The target was a DUF1934 domain-containing protein from Streptococcus sanguinis.

Target sequence: MAKIKIISLDDTDNIIIQIGDKKLEAMISVALYNLKEGEEYDAELTFYMFGDFKLQLAANERYDITHIENYSYAITGKMIDSETIDVGFSISSEWLADYSYLVGQYVTCKLDRLEVNFL

Starting antibody Fv, numbered sequentially along each chain: VH: EVQLVQSGAEVKKPGESLKISCKGSGYFGPRFYIGWVRQMPGKGLEWMGDINTYNSVTTYSEKFKVQVTISADKSISTAYLQWSSLKASDTAMYYCARIAFDYRRMTRTRLDYWGQGTLVTVSS VL: DIVMTQTPLSLSVTPGQPASISCRSSQSLLLSSGETRLHWYLQKPGQSPQLLIYKVSNRASGVPDRFSGSGSGTDFTLKISRVEAEDVGVYYCSQGADPPFTFGQGTKVEIK

Computed backbone of the complex, before any changes:
């Protein structure tokens, strides 16, 4: 869970959120209630992969999230459990399950689609 | 990113049953809607109905609600359009399309991604 | 049901010339939010329909800027500033304001 502010919504599943100093474009995958621009929420950040997923040790112990295109990002952060990477806020995914041996390490990966859940 | 792949063309006789499919790729959420659109030969587009593929809640056009059944199987991300007894007048191209959903208003809005179509020919 | 009426039903256009298609709805497509849910679809020969313009004037991804939409309330227009061979097909207006979704009759655009 992370505290986020909705910056922009349209009439699709596209969303722009503010988390800390970062503005991120993502896809809404689950929302159980009406969402409003300008309001803050506790939300779950996740991701989805269209193709193969690779998780690698990071060269530097740092937090980073960099936009590539569309909903795709390159991230670097600490794998804090078998489903979660901390990049200054938590991103969770079942795609991380095969990499539990990297828990406690700084890792880097490319994710195809950043997603947000409002539960 | 969203792709909709429909089942192949069908040639049928009046009175036969038929179930055609529309399989989606990508993530299906609890508000992911698939609509069905009919195009009769040389005619325009007609919305038939739609389904929320997560909870199977369906909506039908009044014209079609007794003629077809719309269903879904979320475990394989697939929506279906089904006839129990085809008529020659059912000869048409049938499209599935994703219906965009506005999370601010919790309403369906427009058909933003379309399948390739399934041609159904019903002849005696 | 909201009736969508297109004019003309057919256009024959010299390449490079403009084209204009009108769409009229039987009731306002303006929502209380200020949003107008009038959309345009293009069906090229032998293809599925594709979203062209949404909410009156917004081009869908990959749609060239020679396509523009305008209008309000019940009266709407799609314009093609310079018609190209790839623009041939049937154009449909549609409303997403009040279920059931309804389509205009279509306007067939051909190159002369």
């Amino acid at each position: 869970m992370a505290k986020i502010k909705i910056i922009s919504l349209d009439d699709t599943d596209n969303i722009i959120i503010q988390i800390g100093d970062k503005k991120l474009e993502a896809m809404i995958s689950v929302a159980l209630y009406n969402l409003k621009e300008g309001e803050e929420y506790d939300a779950e950040l996740t991701f989805y992969m269209f193709g193969d997923f690779k998780l690698q040790l990071a060269a530097n112990e740092r937090y980073d999230i960099t936009h590539i295109e569309n909903y795709s990002y390159a991230i670097t952060g600490k794998m804090i459990d078998s489903e979660t990477i901390d990049v200054g806020f938590s991103i969770s995914s079942e795609w991380l399950a095969d990499y539990s041996y990297l828990v406690g390490q700084y890792v880097t990966c490319k994710l195809d689609r950043l997603e947000v859940n409002f539960l | 990113e969203v792709q909709l792949v429909q089942s192949g063309a069908e040639v049928k006789k009046p009175g036969e049953s038929l179930k055609i499919s529309c399989k989606g790729s990508g993530y299906f959420g609890p508000r992911f809607y698939i609509g069905w659109v009919r195009q009769m030969p040389g005619k325009g587009l007609e919305w038939m109905g739609d389904i929320n593929t997560y909870n199977s809640v369906t909506t039908y056009s009044e014209k079609f609600k007794v003629q077809v059944t719309i269903s879904a199987d979320k475990s394989i991300s697939t929506a279906y359009l089904q006839w129990s007894s085809l008529k020659a007048s059912d000869t048409a191209m049938y499209y599935c399309a994703r219906i965009a959903f506005d999370y601010r208003r919790m309403t369906r809005t427009r058909l933003d991604y379309w399948g390739q179509g399934t041609l159904v020919t019903v002849s005696s | 049901d909201i009736v969508m009426t297109q004019t003309p039903l057919s256009l024959s256009v010299t390449p490079g010339q403009p084209a204009s298609i009108s769409c009229r709805s039987s009731q306002s497509l303006l929502l209380s939010s200020g949003e107008t849910r009038l959309h345009w679809y293009l069906q090229k020969p032998g293809q599925s329909p594709q979203l062209l313009i949404y909410k009156v004037s917004n081009r869908a991804s990959g749609v060239p800027d020679r396509f523009s939409g305008s209008g309000s309330g019940t009266d709407f227009t799609l314009k093609i500033s310079r018609v190209e061979a790839e623009d041939v097909g049937v154009y449909y207006c549609s409303q997403g304001a009040d279920p059931p979704f309804t389509f205009g009759q279509g306007t067939k655009v051909e190159i002369k």

All structures and effects on binding described here came from computational prediction, and none was measured in a laboratory.

## Mutant 1: heavy-chain F101K

The heavy-chain replacement F101K was predicted to impair binding, so the starting design remained the incumbent. Phe101, in CDR-H3, had only grazed target Asp11 and Thr12, yet with lysine there the antibody could not be placed reliably on the target. A positive charge near an aspartate might have looked attractive, but such light contacts did not explain the result. Perhaps a nonpolar side chain helped the loop keep its shape.

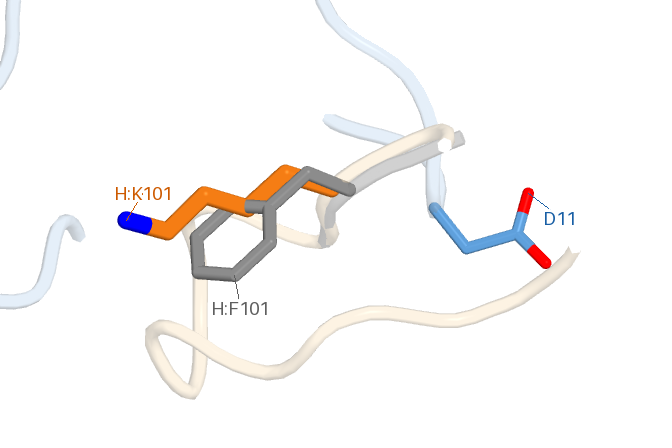
Heavy-chain F101K beside target Asp11, with the old side chain in gray, the new one in orange and the target residue in blue. These views use one predicted model apiece and draw its polar contacts as dashes; only those that persist from model to model count as bonds in the text.

## Mutant 2: heavy-chain F101H and R110F

Pairing heavy-chain F101H with R110F made a poorer predicted binder, and neither replacement was kept. Arg110, also in CDR-H3, had formed a salt bridge with target Asp11, which phenylalanine cannot do. That loss was a plausible cause, although the mutant's binding geometry was uncertain and the histidine may have contributed.

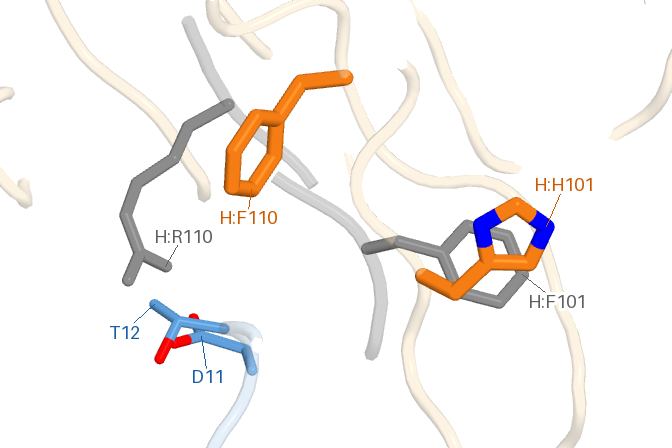
Heavy-chain F101H and R110F with target Asp11 and Thr12.

## Mutant 3: heavy-chain Y103V and R104H

With heavy-chain Y103V and R104H, computed binding went down and the incumbent stood. In its CDR-H3, Tyr103 lay against target Asp13, Ile28 and Ala31 and shared a main-chain hydrogen bond with target Leu35. Heavy-chain Arg104 rested on target Leu9 and Asp10, its backbone bonding to target Asn34. The shorter side chains probably could not cover this surface, but the mutant gave no trustworthy pose in which to check.

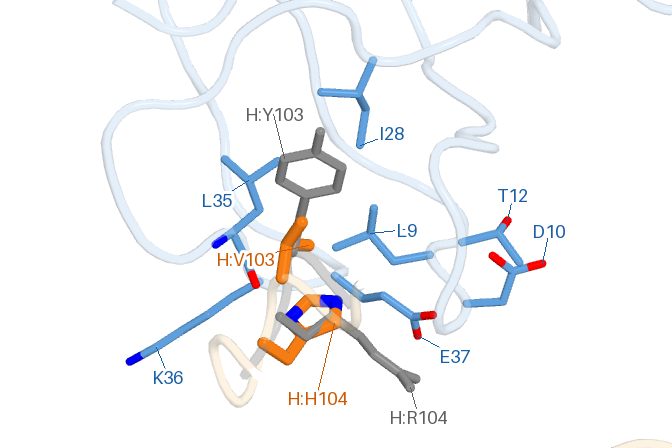
Heavy-chain Y103V and R104H, laid onto the earlier design's pose, with target Leu9, Asp10, Thr12, Ile28 and Leu35 among the residues drawn.

## Mutant 4: heavy-chain R105T

Heavy-chain R105T increased predicted affinity greatly, and this mutant became the incumbent. Arg105 in CDR-H3 had made no consistent contact with the target, and the threonine merely brushed target Asn34, too little to account for so large a gain. A small, β-branched residue may have steadied the loop, or removing a charge beside heavy-chain Arg104 may have eased repulsion within it.

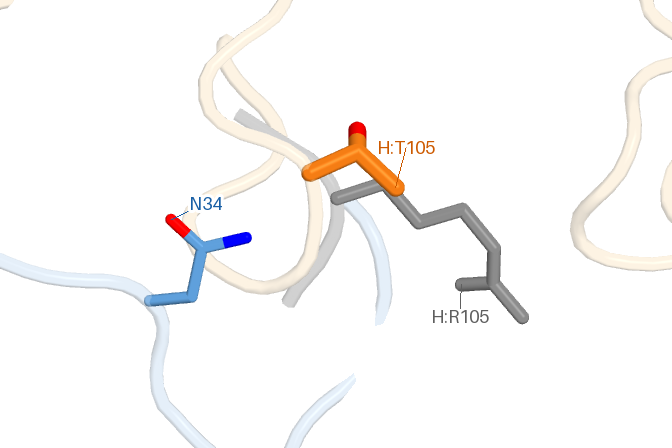
Heavy-chain R105T near target Asn34.

## Mutant 5: heavy-chain G26W, A100K, R104A and T109R

Together, the heavy-chain replacements G26W, A100K, R104A and T109R were expected to hurt binding, and all were dropped. In CDR-H1, Trp26 skimmed target Tyr48, Phe50 and Arg113 just as glycine had. In CDR-H3, Lys100 and Arg109 traded faint contacts for salt bridges to target Asp13 and Asp11, respectively.

Against that, heavy-chain Ala104 kept the backbone bond to target Asn34 but lost the arginine's packing along target Leu9, Asp10 and Asp11 and its hydrogen bond to the Asp10 backbone. Heavy-chain Asp102 and Tyr103 also came away from target Asp11 and Asp13. The new charge pairs apparently did not make up for the lost fit, though no replacement was tested separately.

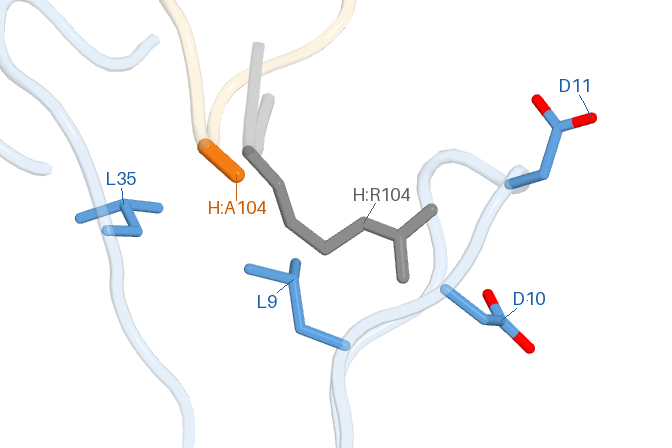
Heavy-chain R104A with target Leu9, Asp10, Asp11 and Leu35.

## Mutant 6: heavy-chain P30S and M106V

When heavy-chain P30S and M106V were combined, computed binding fell steeply, leaving the incumbent in place. Pro30 in CDR-H1 had sat against target Ser29 and Val30, while Met106 in CDR-H3 had lightly touched target Ala31, Tyr33 and Asn34. No dependable complex emerged for the mutant. Serine lacks proline's rigidity and valine lacks methionine's reach, so either replacement could have been responsible.

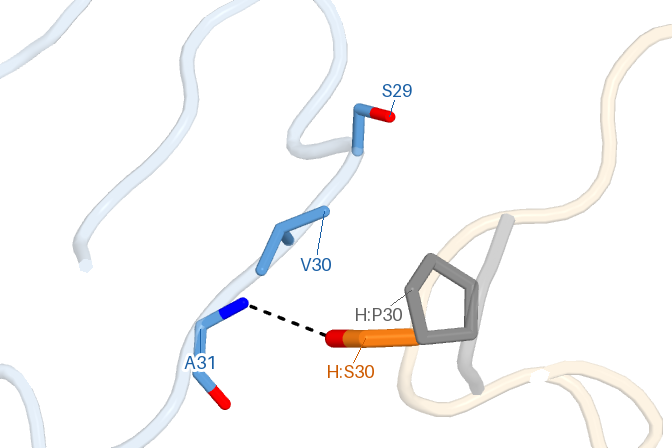
Heavy-chain P30S beside target Ser29, Val30 and Ala31.

## Mutant 7: heavy-chain F101V

Heavy-chain F101V left predicted affinity about the same and was not adopted. Valine stayed at the fringe of target Asp11 and Thr12, as phenylalanine had, although the backbone bond from heavy-chain Arg104 to target Asn34 disappeared. The aromatic ring thus seemed dispensable. A preference for nonpolar residues would fit this and both earlier results here, bearing in mind that lysine and histidine were tried before R105T.

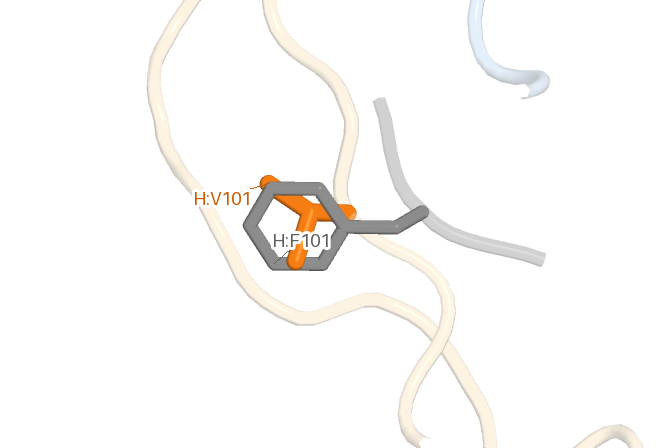
Heavy-chain F101V, with no target residue close enough to be drawn.

## Mutant 8: heavy-chain T109K

The heavy-chain T109K mutant was roughly level with the incumbent in computed binding and did not displace it. Where threonine had scarcely reached target Asp11, lysine hydrogen-bonded to its backbone, and heavy-chain Tyr54 and Met106 gained packing on target Leu119 and Leu32, respectively. However, heavy-chain Arg110 lost its salt bridge to target Asp11, and heavy-chain Asp102 and Tyr103 lost their packing against the target's aspartates. Gains and losses appeared to cancel.

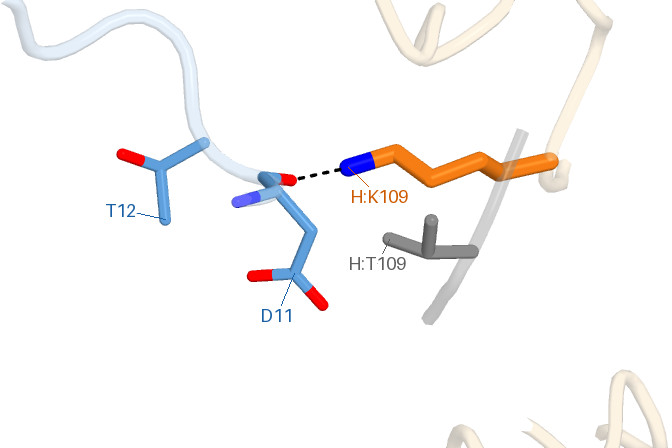
Heavy-chain T109K with target Asp11 and Thr12.

## Mutant 9: heavy-chain T109H

Heavy-chain T109H was expected neither to help nor to hurt, so threonine stayed. Histidine leaned on target Asp11 and hydrogen-bonded to its backbone, with no evident losses elsewhere. The contacts did not explain why this brought no benefit, though a new hydrogen bond often does little more than replace one made to water.

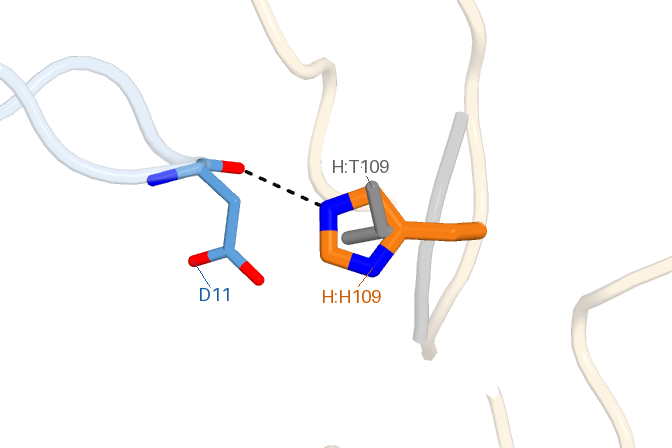
Heavy-chain T109H next to target Asp11.

## Mutant 10: heavy-chain Y103L

On its own, heavy-chain Y103L was predicted to impair binding severely, and it was discarded. Tyrosine had spanned target Asp13, Ile28 and Ala31 while its backbone paired with target Leu35; with leucine, the antibody's placement became uncertain. Hydrophobicity alone was apparently insufficient, suggesting that the site favored tyrosine's length, flat ring or hydroxyl.

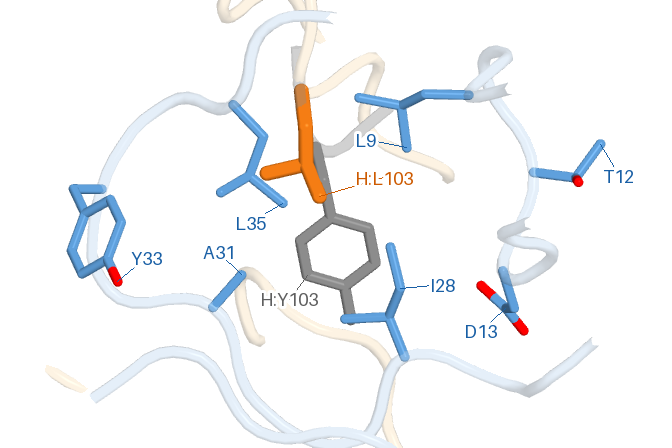
Heavy-chain Y103L among target Leu9, Thr12, Asp13, Ile28, Ala31, Tyr33 and Leu35.

## Mutant 11: heavy-chain Y103N and light-chain E35D

Heavy-chain Y103N with light-chain E35D gave a much poorer predicted binder, and the incumbent was retained. Asparagine preserved the main-chain bond to target Leu35 and still met target Ile28, but no longer packed against target Asp13 or Ala31. In CDR-L1, Asp35 kept a negative charge near target Asp11, as glutamate had. Given Y103L, the missing ring was the likelier cause, although this pair could not establish it.

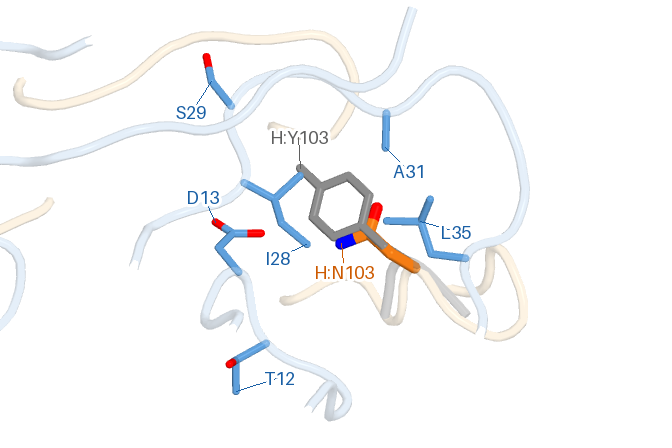
Heavy-chain Y103N with target Thr12, Asp13, Ile28, Ser29, Ala31 and Leu35.

## Mutant 12: heavy-chain P30K, Y33W and I99V, and light-chain E35D

The combination of heavy-chain P30K, Y33W and I99V with light-chain E35D was predicted to improve binding, and all four passed into the new incumbent. Heavy-chain Lys30 gave up proline's contacts with target Ser29 and Val30 and lay against target Tyr48, whose ring could suit a long, cationic side chain. Heavy-chain positions 33 and 99 had no lasting target contact before or after, and light-chain Asp35 still faced the like charge of target Asp11. Lysine made the visible difference, but indirect effects of the others could have mattered as much.

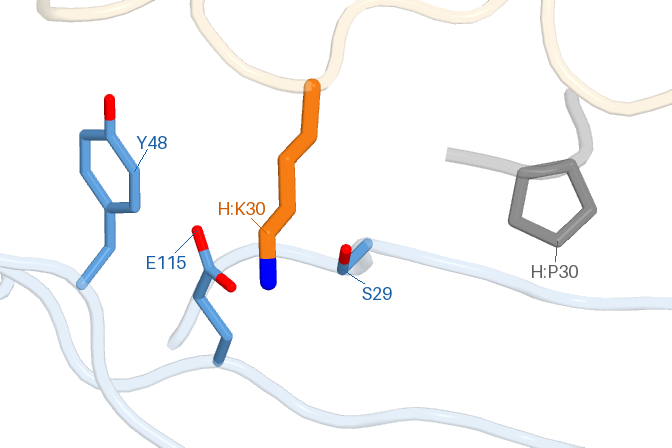
Heavy-chain P30K with target Ser29, Tyr48 and Glu115, the old binder laid onto the new pose.

## Mutant 13: heavy-chain K30L and R31F

With heavy-chain K30L and R31F, computed binding went up, and both CDR-H1 replacements were carried forward. Leucine left target Tyr48 and only grazed target Ser29. Phenylalanine, replacing an arginine that had hardly reached target Asp13, settled against target Val30 and Leu32 and formed a main-chain hydrogen bond with target Ser29.

Elsewhere, the backbone of heavy-chain Gly26 gained a hydrogen bond to target Arg113, and heavy-chain Met106 closed onto target Leu32. Covering this hydrophobic patch seemed a reasonable source of the gain, though the two replacements were made together.

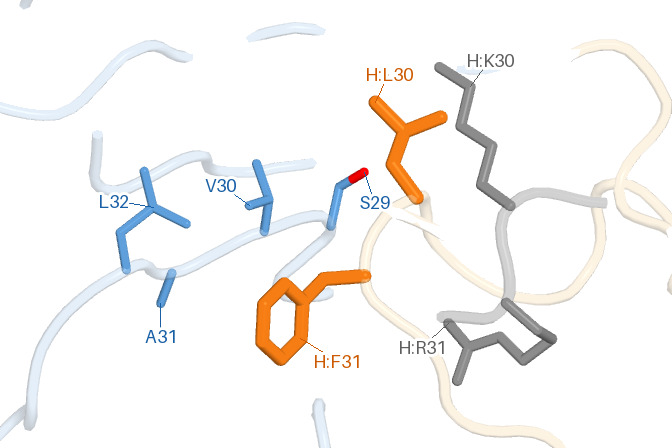
Heavy-chain R31F and K30L along target Ser29, Val30, Ala31 and Leu32, the old binder laid onto the new pose.

## Mutant 14: heavy-chain Y103L

Heavy-chain Y103L, made in this newer incumbent, decreased predicted affinity sharply and was again set aside. By now the tyrosine packed against target Leu35 as well as Asp13, Ile28 and Ala31, and leucine once more left the complex poorly defined. The remodelled CDR-H1 evidently could not compensate for its loss.

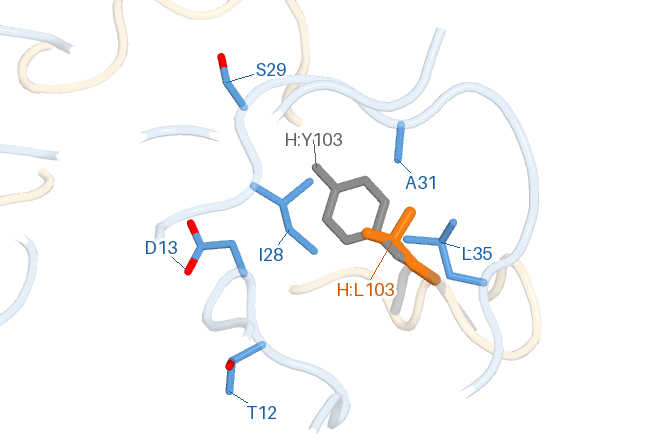
Heavy-chain Y103L with target Thr12, Asp13, Ile28, Ser29, Ala31 and Leu35.

## Mutant 15: heavy-chain L30I and R98K

The mutant carrying heavy-chain L30I and R98K was a poorer predicted binder and was not kept. Isoleucine made fuller contact with target Ser29 than leucine had. At the base of CDR-H3, however, the salt bridge from Arg98 to target Asp13 dwindled to a glancing contact. Lysine retains the charge but lacks arginine's reach and forked hydrogen-bonding group, which may explain the decline; a cost from isoleucine could not be excluded.

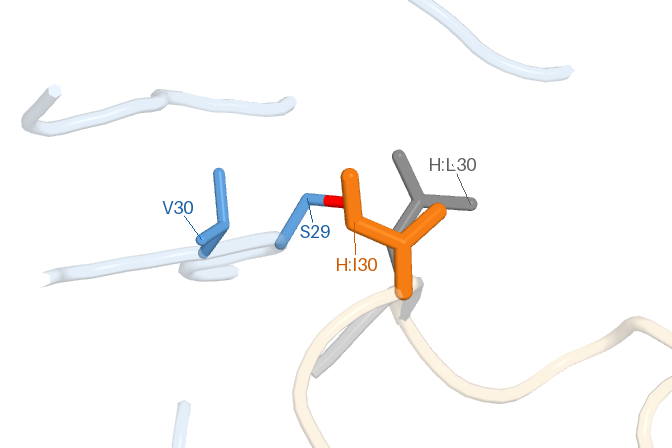
Heavy-chain L30I beside target Ser29 and Val30.

## Mutant 16: heavy-chain F31N

Heavy-chain F31N was expected to hurt binding, so phenylalanine remained. Asparagine only brushed target Ala31, losing the packing on target Val30 and Leu32 and the main-chain bond to target Ser29. Heavy-chain Met106 also slipped off target Leu32. This single replacement supported the idea that the ring both covered the hydrophobic patch and helped position nearby contacts.

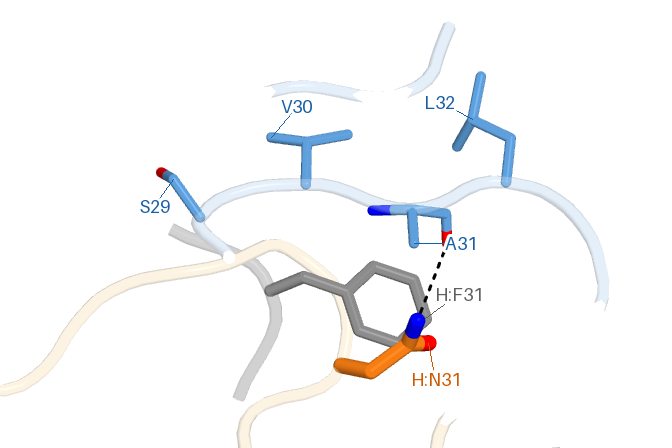
Heavy-chain F31N with target Ser29, Val30, Ala31 and Leu32.

## The final design

The best design was mutant 13, with a confidently modelled interface and far higher predicted affinity than the start. It differed by heavy-chain P30L, R31F, Y33W, I99V and R105T, and light-chain E35D.

Final sequence: VH: EVQLVQSGAEVKKPGESLKISCKGSGYFGLFFWIGWVRQMPGKGLEWMGDINTYNSVTTYSEKFKVQVTISADKSISTAYLQWSSLKASDTAMYYCARVAFDYRTMTRTRLDYWGQGTLVTVSS VL: DIVMTQTPLSLSVTPGQPASISCRSSQSLLLSSGDTRLHWYLQKPGQSPQLLIYKVSNRASGVPDRFSGSGSGTDFTLKISRVEAEDVGVYYCSQGADPPFTFGQGTKVEIK

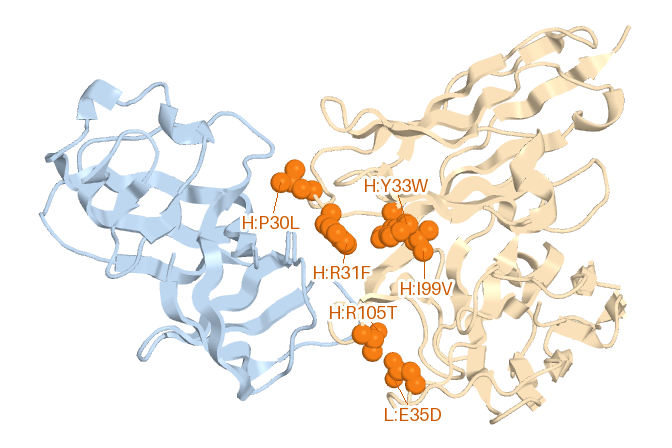
The whole final complex, with the target in pale blue, the binder in pale orange and side chains that differ from the start as orange spheres.

## What this target wanted

The predictions favored an interface centered on CDR-H3. The clearest preference was for heavy-chain Tyr103, lying across target Asp13, Ile28, Ala31 and Leu35; every mutant that replaced it fared worse. Beside it, the long heavy-chain Arg104 followed target Leu9 to Asp11, and threonine was strongly preferred to arginine at heavy-chain position 105 despite little direct contact. The target's Val30 and Leu32 suited large nonpolar or aromatic partners, supplied by heavy-chain Phe31 together with Tyr54 and Met106.

The target's acidic loop favored well-placed positive charges: heavy-chain Arg98 for target Asp13, and heavy-chain Arg110 and light-chain Lys55 for target Asp11. That evidence was less direct, since these arginines were replaced only in combinations and the lysine never was. Further basic residues at heavy-chain positions 100, 101 or 109 brought no predicted gain in the mutants tried. Overall, the predictions favored keeping the aromatic anchors and existing salt bridges, and argued against shrinking those side chains or crowding more positive charge into CDR-H3.